# Side-chain replacements in a nanobody against a DUF306 domain-containing protein

Our target was the DUF306 domain-containing protein from Sphingomonas pseudosanguinis, possibly just one domain of it: MKCKLLLLCLLASCGSQEREVWTSVAMDGRRRSGFEIVTQDGQIVAGFDGCNRWAVSAQKDMINTELEECASDPLRAAYWALVRDGGAKPVRQERQLLLRRSGHQGIFIPKQ

Our starting binder was this nanobody, numbered sequentially like the target: EVQLVESGGGQVETGGSLRLSCQASGSTFEVRQYAWFRQRPGKEREFVATIVVPSGSTTYGSSVKGRFTISRDNAKSTVYLQMNSLKPEDTAVYYCYAFSFEGSSWGQGTQVTVSS

Modelled complex:
Amino acid sequence: MKCKLLLLCLLASCGSQEREVWTSVAMDGRRRSGFEIVTQDGQIVAGFDGCNRWAVSAQKDMINTELEECASDPLRAAYWALVRDGGAKPVRQERQLLLRRSGHQGIFIPKQ
Amino acid sequence: EVQLVESGGGQVETGGSLRLSCQASGSTFEVRQYAWFRQRPGKEREFVATIVVPSGSTTYGSSVKGRFTISRDNAKSTVYLQMNSLKPEDTAVYYCYAFSFEGSSWGQGTQVTVSS
């Protein structure tokens, strides 16, 4: 029955295949926009560090997909502490995504 | 911080080959990705090739794919660009680039001139 197969396909793909893009509103307690993370299946798979876009490759390397010279920004290091090497486990809280790791924290909201 | 010094540039005839080197020093254990860029006369800086440090995966710009090869020597903290089948269009200043989670670095560049 096509409805049964469509339901199983929807259940199999429902909620676990969605790619979501988030943008920062705070980093380490300071108001800061412009950082981004991309989640897929609840895992951080890509982002923007305020300068370079990056993604996790098939070999699980975090690679810059843009290569730009970056101005110094101490919050960029805080961003990387949250997202590098598999990243902090994201916690959804209402319309926010919270990351916390190694003494750093980030608050993100959905990017339109 | 990582410092980068390019070498191996020079003049070569069309069809020839040249190998550029980029010696990295400083906090090189932090480098995640190396790349080569070039700036041709009157043009913006453009991507040439990149190598990811952990896996060794490489990616090339369409104008150099099949002719140029990026590689590195872990023990010497050195990145290479082997350039074969050179054309006058390859005349440029070539820059080495390094990315780490702490920041990025550029070399001063080395001139490559391909004569007819």

Every structure and binding outcome here was predicted by computation, with no experiment behind it.

## Q33I and S55H

The first mutant combined Q33I in CDR1 with S55H in CDR2. Binder Q33 had hydrogen-bonded to the backbone of target N64, while S55 lay against target Q59 and hydrogen-bonded to D61. Predicted binding weakened relative to the starting sequence, which remained our working design. No reliable pose emerged; either replacement could have disturbed a polar contact.

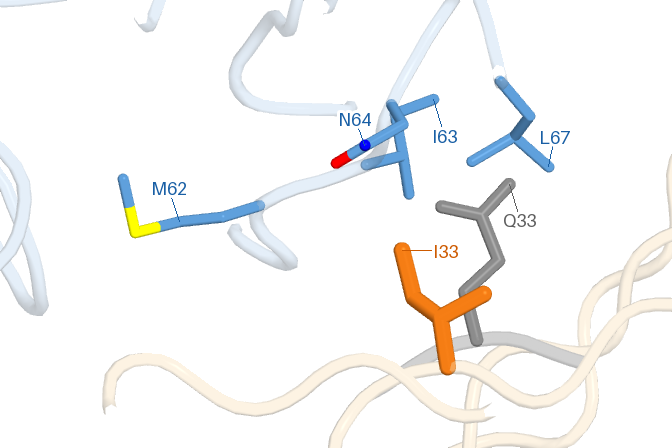
Q33I, with the old side chain in gray, the new one in orange, and target M62, I63, N64 and L67 in blue. Each close-up shows one of several predicted models, with close polar atoms joined by dashes; only those that persist from model to model count as bonds in the text.

## Q33A and S57K

Next, Q33A shortened the glutamine that bonded to target N64, and S57K changed a CDR2 serine that grazed target Q59. Under this pair, modelled binding was worse. The binder could not be placed with confidence, so the contacts offered no explanation.

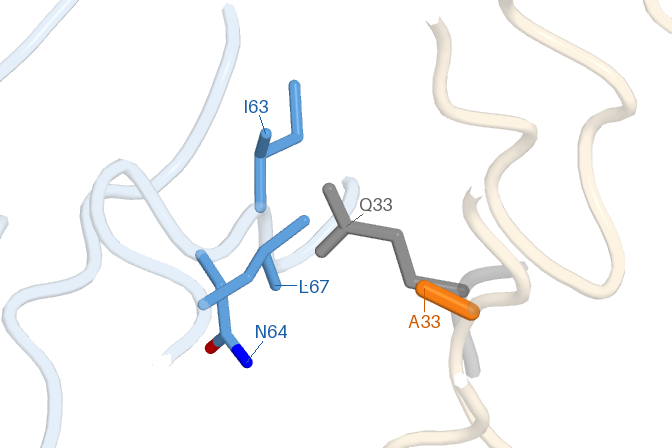
Q33A beside target I63, N64 and L67.

## Y97A and S104R

Over in CDR3, Y97A removed a ring resting on target L67, and S104R replaced a serine that brushed target E68 and C70. Swapped into the working design, they impaired predicted binding. The pose was uncertain, and although lost packing was a plausible cause, the arginine could also have contributed.

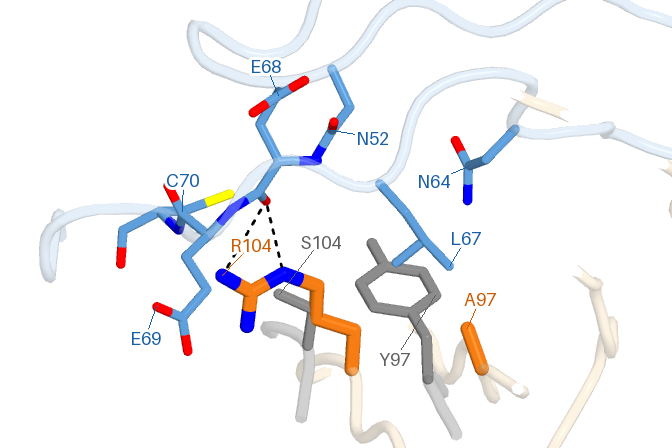
Y97A and S104R with target N52, N64, L67, E68, E69 and C70.

## P54L and S57A

P54L and S57A changed two CDR2 residues that only skimmed target D61 and Q59, respectively. Their computed effect on binding was detrimental. There was no dependable pose to inspect. Proline restricts the backbone, so one possibility was a change in loop shape.

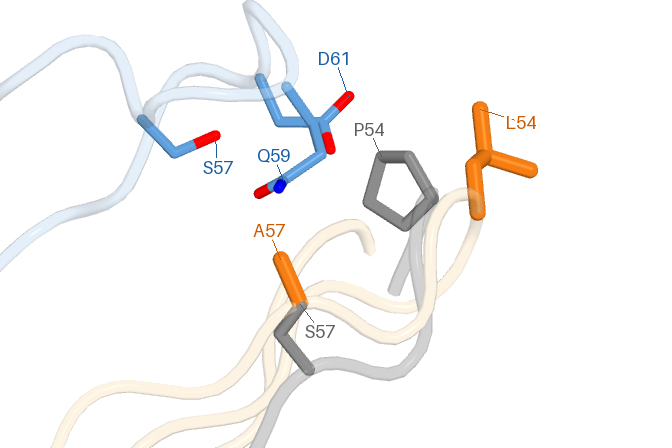
Binder replacements P54L and S57A near the target's own S57, Q59 and D61.

## A35T

A35T came alone, at a CDR1 alanine lightly touching target L67. The prediction was weaker binding than in the working design. The model settled on no clear arrangement; perhaps the branched threonine needed more room than this spot allowed.

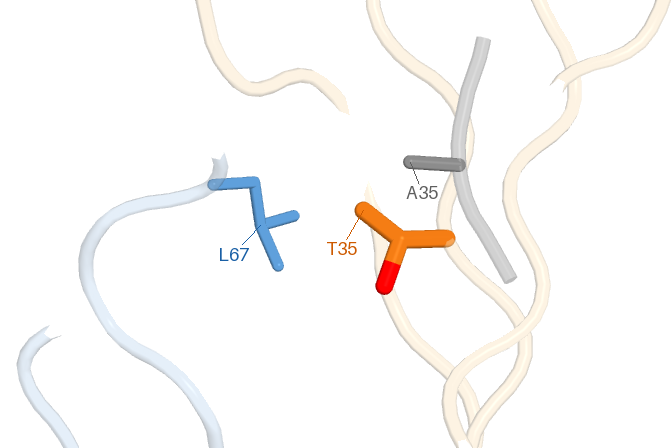
A35T next to target L67.

## Q33A

Q33A then appeared by itself, removing the amide that bonded to the backbone of target N64. With this replacement, predicted binding was worse, and the pose was unresolved. So alanine here was harmful even without S57K, probably because a methyl group cannot supply that hydrogen bond.

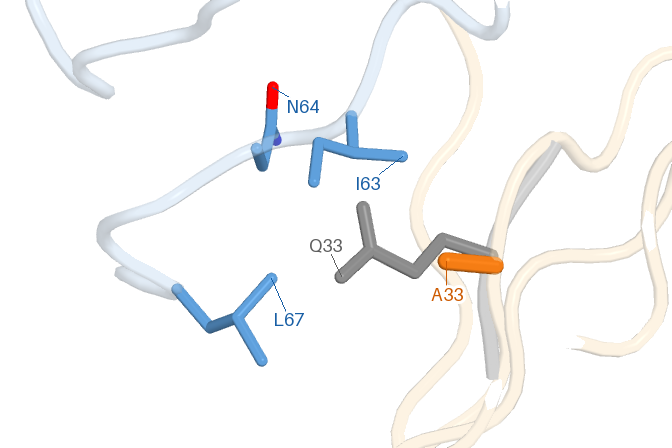
Q33A laid onto the earlier design's pose, with target I63, N64 and L67.

## Y97N

Y97N put a small amide in place of the CDR3 ring that leaned on target L67. Introduced into the working design, it impaired modelled binding. No trustworthy pose resulted, but asparagine would be expected to cover a leucine less well than tyrosine did.

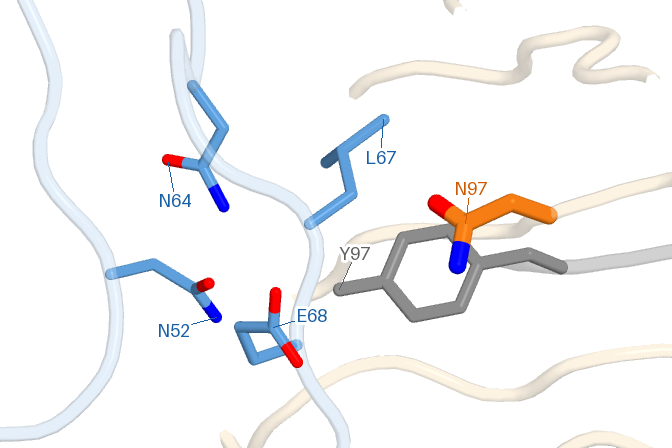
Y97N among target N52, N64, L67 and E68.

## S55N and F99K

This mutant paired S55N, at the serine contacting target Q59 and D61, with F99K, at a CDR3 ring packed against target N64 and W80. The effect on predicted binding was unfavorable. The binder's placement was unclear. Trading an aromatic face for a charge beside tryptophan may have been costly, though the two replacements could not be separated.

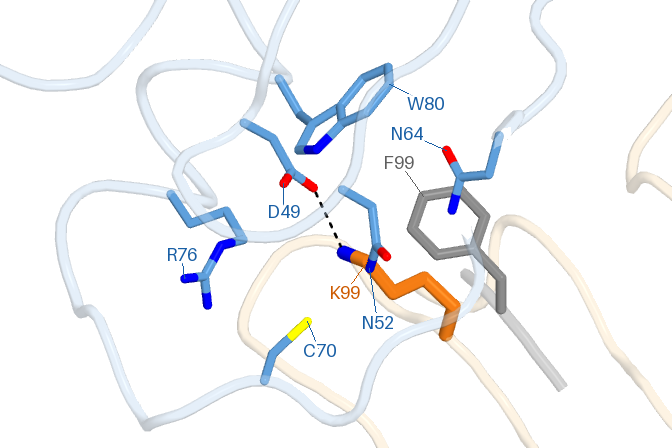
F99K with target D49, N52, N64, C70, R76 and W80.

## S55T and F101W

S55T added a methyl group to the serine bonded to target D61, and F101W enlarged a CDR3 ring lying against target M62, W80 and R84. Computed binding weakened relative to the working design, and no convincing pose was found. Both replacements were conservative, yet either might have crowded a close fit.

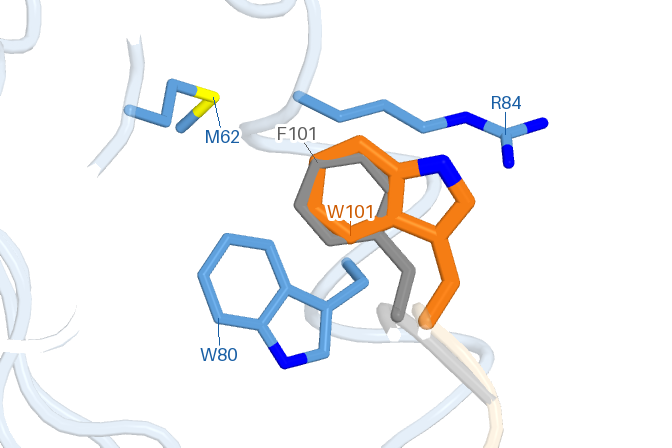
F101W beside target M62, W80 and R84.

## Q33L and V52H

Q33L made the partner of target N64 nonpolar, while V52H put a polar ring where a CDR2 valine had met target D61 and I63. Under these replacements, expected binding was worse. The geometry stayed uncertain, leaving a lost hydrogen bond and disturbed packing as candidate causes.

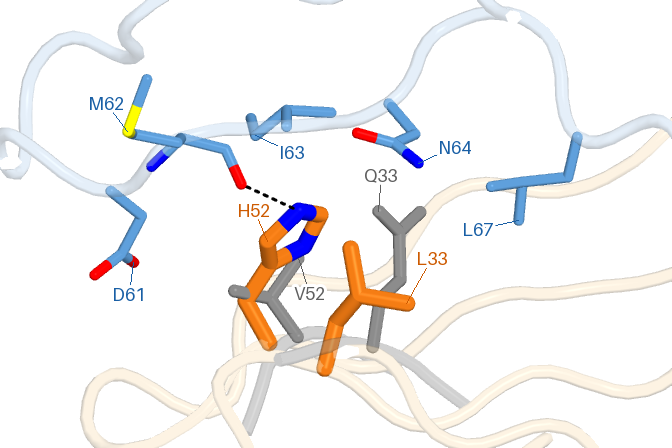
Q33L and V52H with target D61, M62, I63, N64 and L67.

## Y97F and F99E

Y97F took the hydroxyl off the ring touching target L67, and F99E replaced the ring against target N64 and W80 with an acid. Placed in the working design, the pair impaired predicted binding. No pose was reliable. A carboxylate beside W80 seemed the likelier problem, but Y97F was not examined alone.

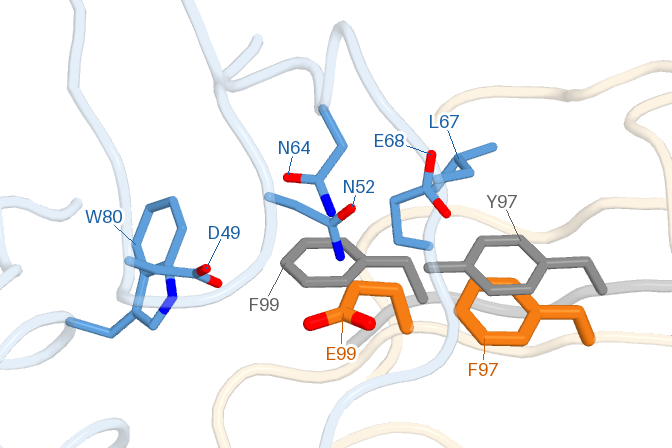
Y97F and F99E with target D49, N52, N64, L67, E68 and W80.

## R32N and S104H

R32N shortened a CDR1 arginine that just reached target D85, and S104H enlarged the CDR3 serine that brushed target E68 and C70. The effect on predicted binding was favorable, and this mutant became the working design.

Binder N32 now hydrogen-bonded to the backbone of target M62, and H104 packed against target E69 and C70. Two marginal positions had acquired real contacts, which probably explained the gain, although neither replacement could claim it alone.

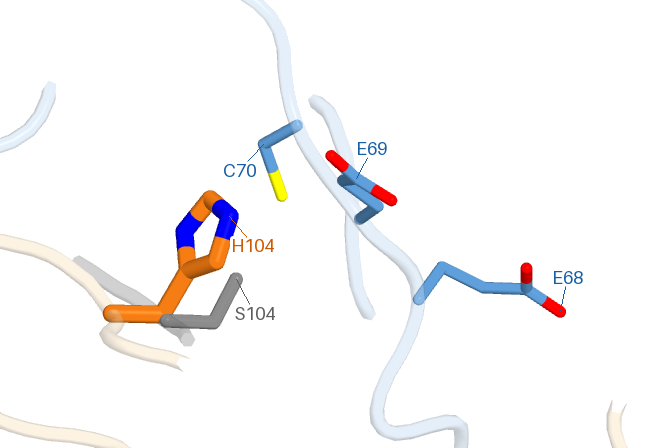
S104H alongside target E68, E69 and C70.

## S55E and F101L

S55E put an acid at the serine bonded to target D61, and F101L removed the aromatic ring against target M62, W80 and R84. Predicted binding weakened sharply relative to the new working design. With no credible pose, we could only suspect repulsion from D61, poorer packing by leucine, or both.

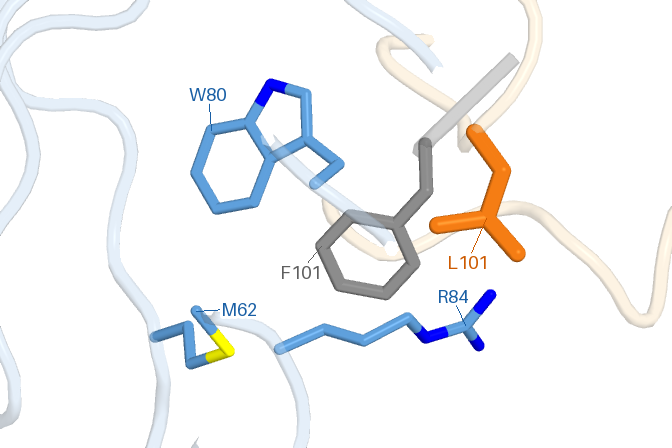
F101L laid onto the earlier design's pose, with target M62, W80 and R84.

## Y97S

Y97S kept a hydroxyl but removed the ring that covered target L67. Under Y97S, modelled binding was worse. The serine made no consistent contact with the target. Together with Y97N, this suggested that a small polar side chain could not stand in for tyrosine's reach and surface.

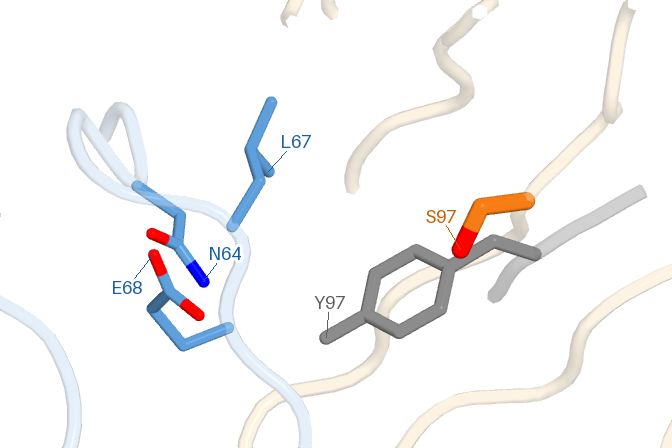
Y97S near target N64, L67 and E68.

## F99W

F99W enlarged the CDR3 ring that sat against target N64 and W80. Swapped into the working design, it boosted predicted binding and was carried forward.

The tryptophan kept the same packing partners, and binder Y97 gained a hydrogen bond to the backbone of target E68. The broader ring may have filled the site better and settled the loop. Unlike the lysine and glutamate tried here in pairs, it preserved an uncharged aromatic face.

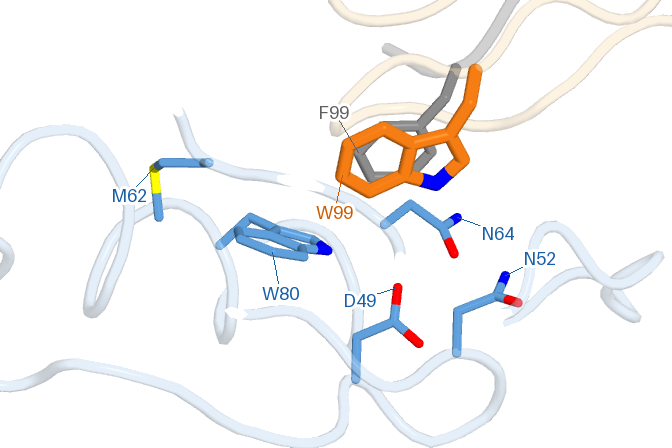
F99W with target D49, N52, M62, N64 and W80.

## F29D and E30D

F29D and E30D put aspartates at two CDR1 positions that had no lasting contact with the target. Their effect on computed binding was favorable, and both joined the working design. Neither aspartate made a steady contact either, so the contacts did not explain the result. An indirect effect on loop shape or charge was possible.

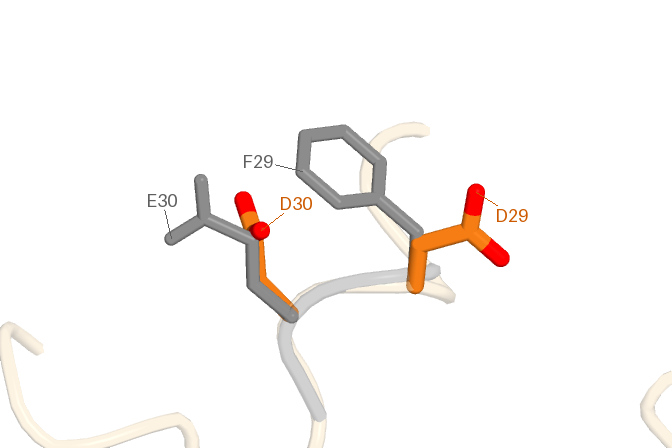
F29D and E30D, with no target residue close enough to be drawn.

## N32D

N32D turned the amide that bonded to the backbone of target M62 into a carboxylate. The prediction was far weaker binding than in the working design, with no well-defined pose. Aspartate has nearly the shape of asparagine but lacks its hydrogen-bond donor, so the missing donor or the added charge was the likely cause.

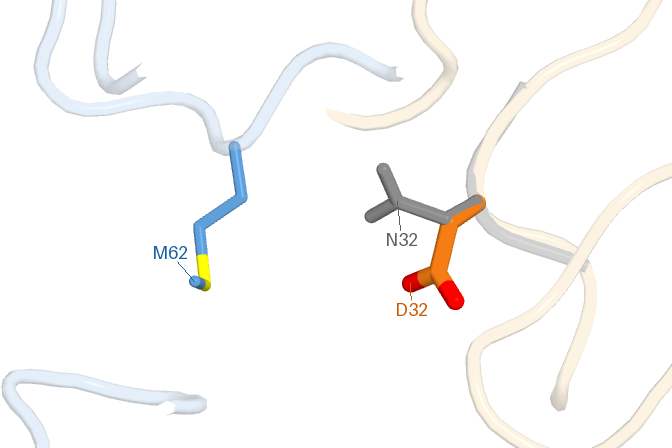
N32D beside target M62.

## S55N

S55N, now on its own, replaced a serine that by this stage hydrogen-bonded to target D61 through both backbone and side chain. Under S55N, predicted binding was much worse. Asparagine still bonded to D61 and packed against it, but the bond from the binder's backbone was gone. Serine's small size had probably let the loop approach closely enough for both.

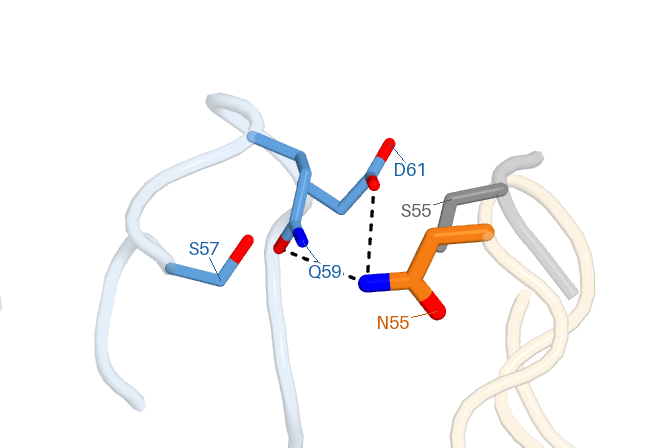
S55N with target S57, Q59 and D61.

## N32I

N32I put a branched hydrocarbon in place of the amide bonded to the backbone of target M62. Introduced into the working design, it severely impaired modelled binding.

Isoleucine only grazed M62. Elsewhere, binder H104 gained a hydrogen bond to the backbone of target C70, while the backbone of binder F101 lost one to target W80. As with N32D, the result suggested that this position depended on asparagine's hydrogen bond.

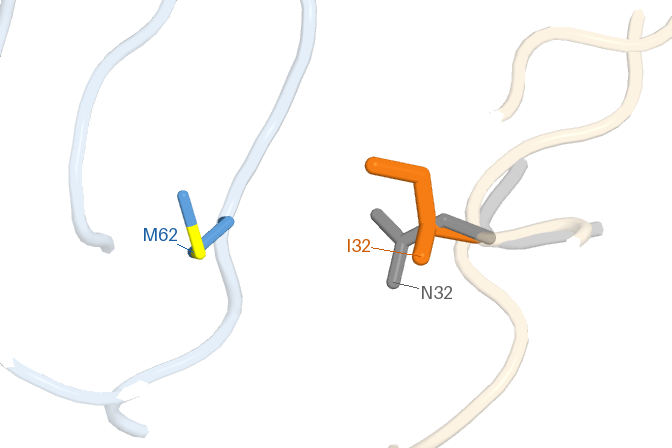
N32I beside target M62.

## What this target wanted from a binder

The best design carried F29D, E30D, R32N, F99W and S104H. Its predicted binding was far better than that of the start, with moderate confidence in the modelled interface.

Its sequence was: EVQLVESGGGQVETGGSLRLSCQASGSTDDVNQYAWFRQRPGKEREFVATIVVPSGSTTYGSSVKGRFTISRDNAKSTVYLQMNSLKPEDTAVYYCYAWSFEGHSWGQGTQVTVSS

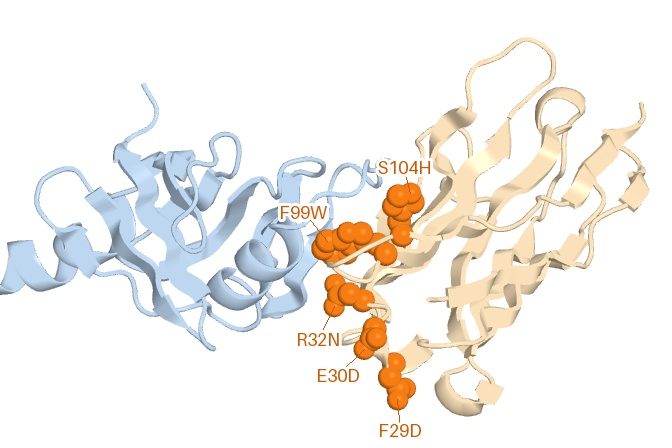
The whole final complex, with the target in pale blue, the binder in pale orange, and side chains that differ from the start as orange spheres.

So what did the predictions favor? First, they favored neutral polar side chains at the hydrogen-bonding positions. The amides of binder N32 and Q33 reached the target backbone at M62 and N64, and the small S55 held target D61.

Second, they favored aromatic surfaces in CDR3. Binder Y97 covered target L67 and bonded to the backbone of E68. At position 99, tryptophan did better than phenylalanine against target N64 and W80. Binder F101 lay against target M62, W80 and R84, and H104 against target E69 and C70, although those two positions were changed only within pairs. Binder V52 met target D61 and I63, and the framework's F37 and F47, never varied, added to the packing around target L67.

The predictions argued most strongly against aspartate or isoleucine at binder position 32 and asparagine at 55. They also disfavored alanine at 33, threonine at 35 and small polar residues at 97. The case against a charge at 99, other larger residues at 55, or replacing V52, P54 or F101 was less certain, because it rested on paired replacements.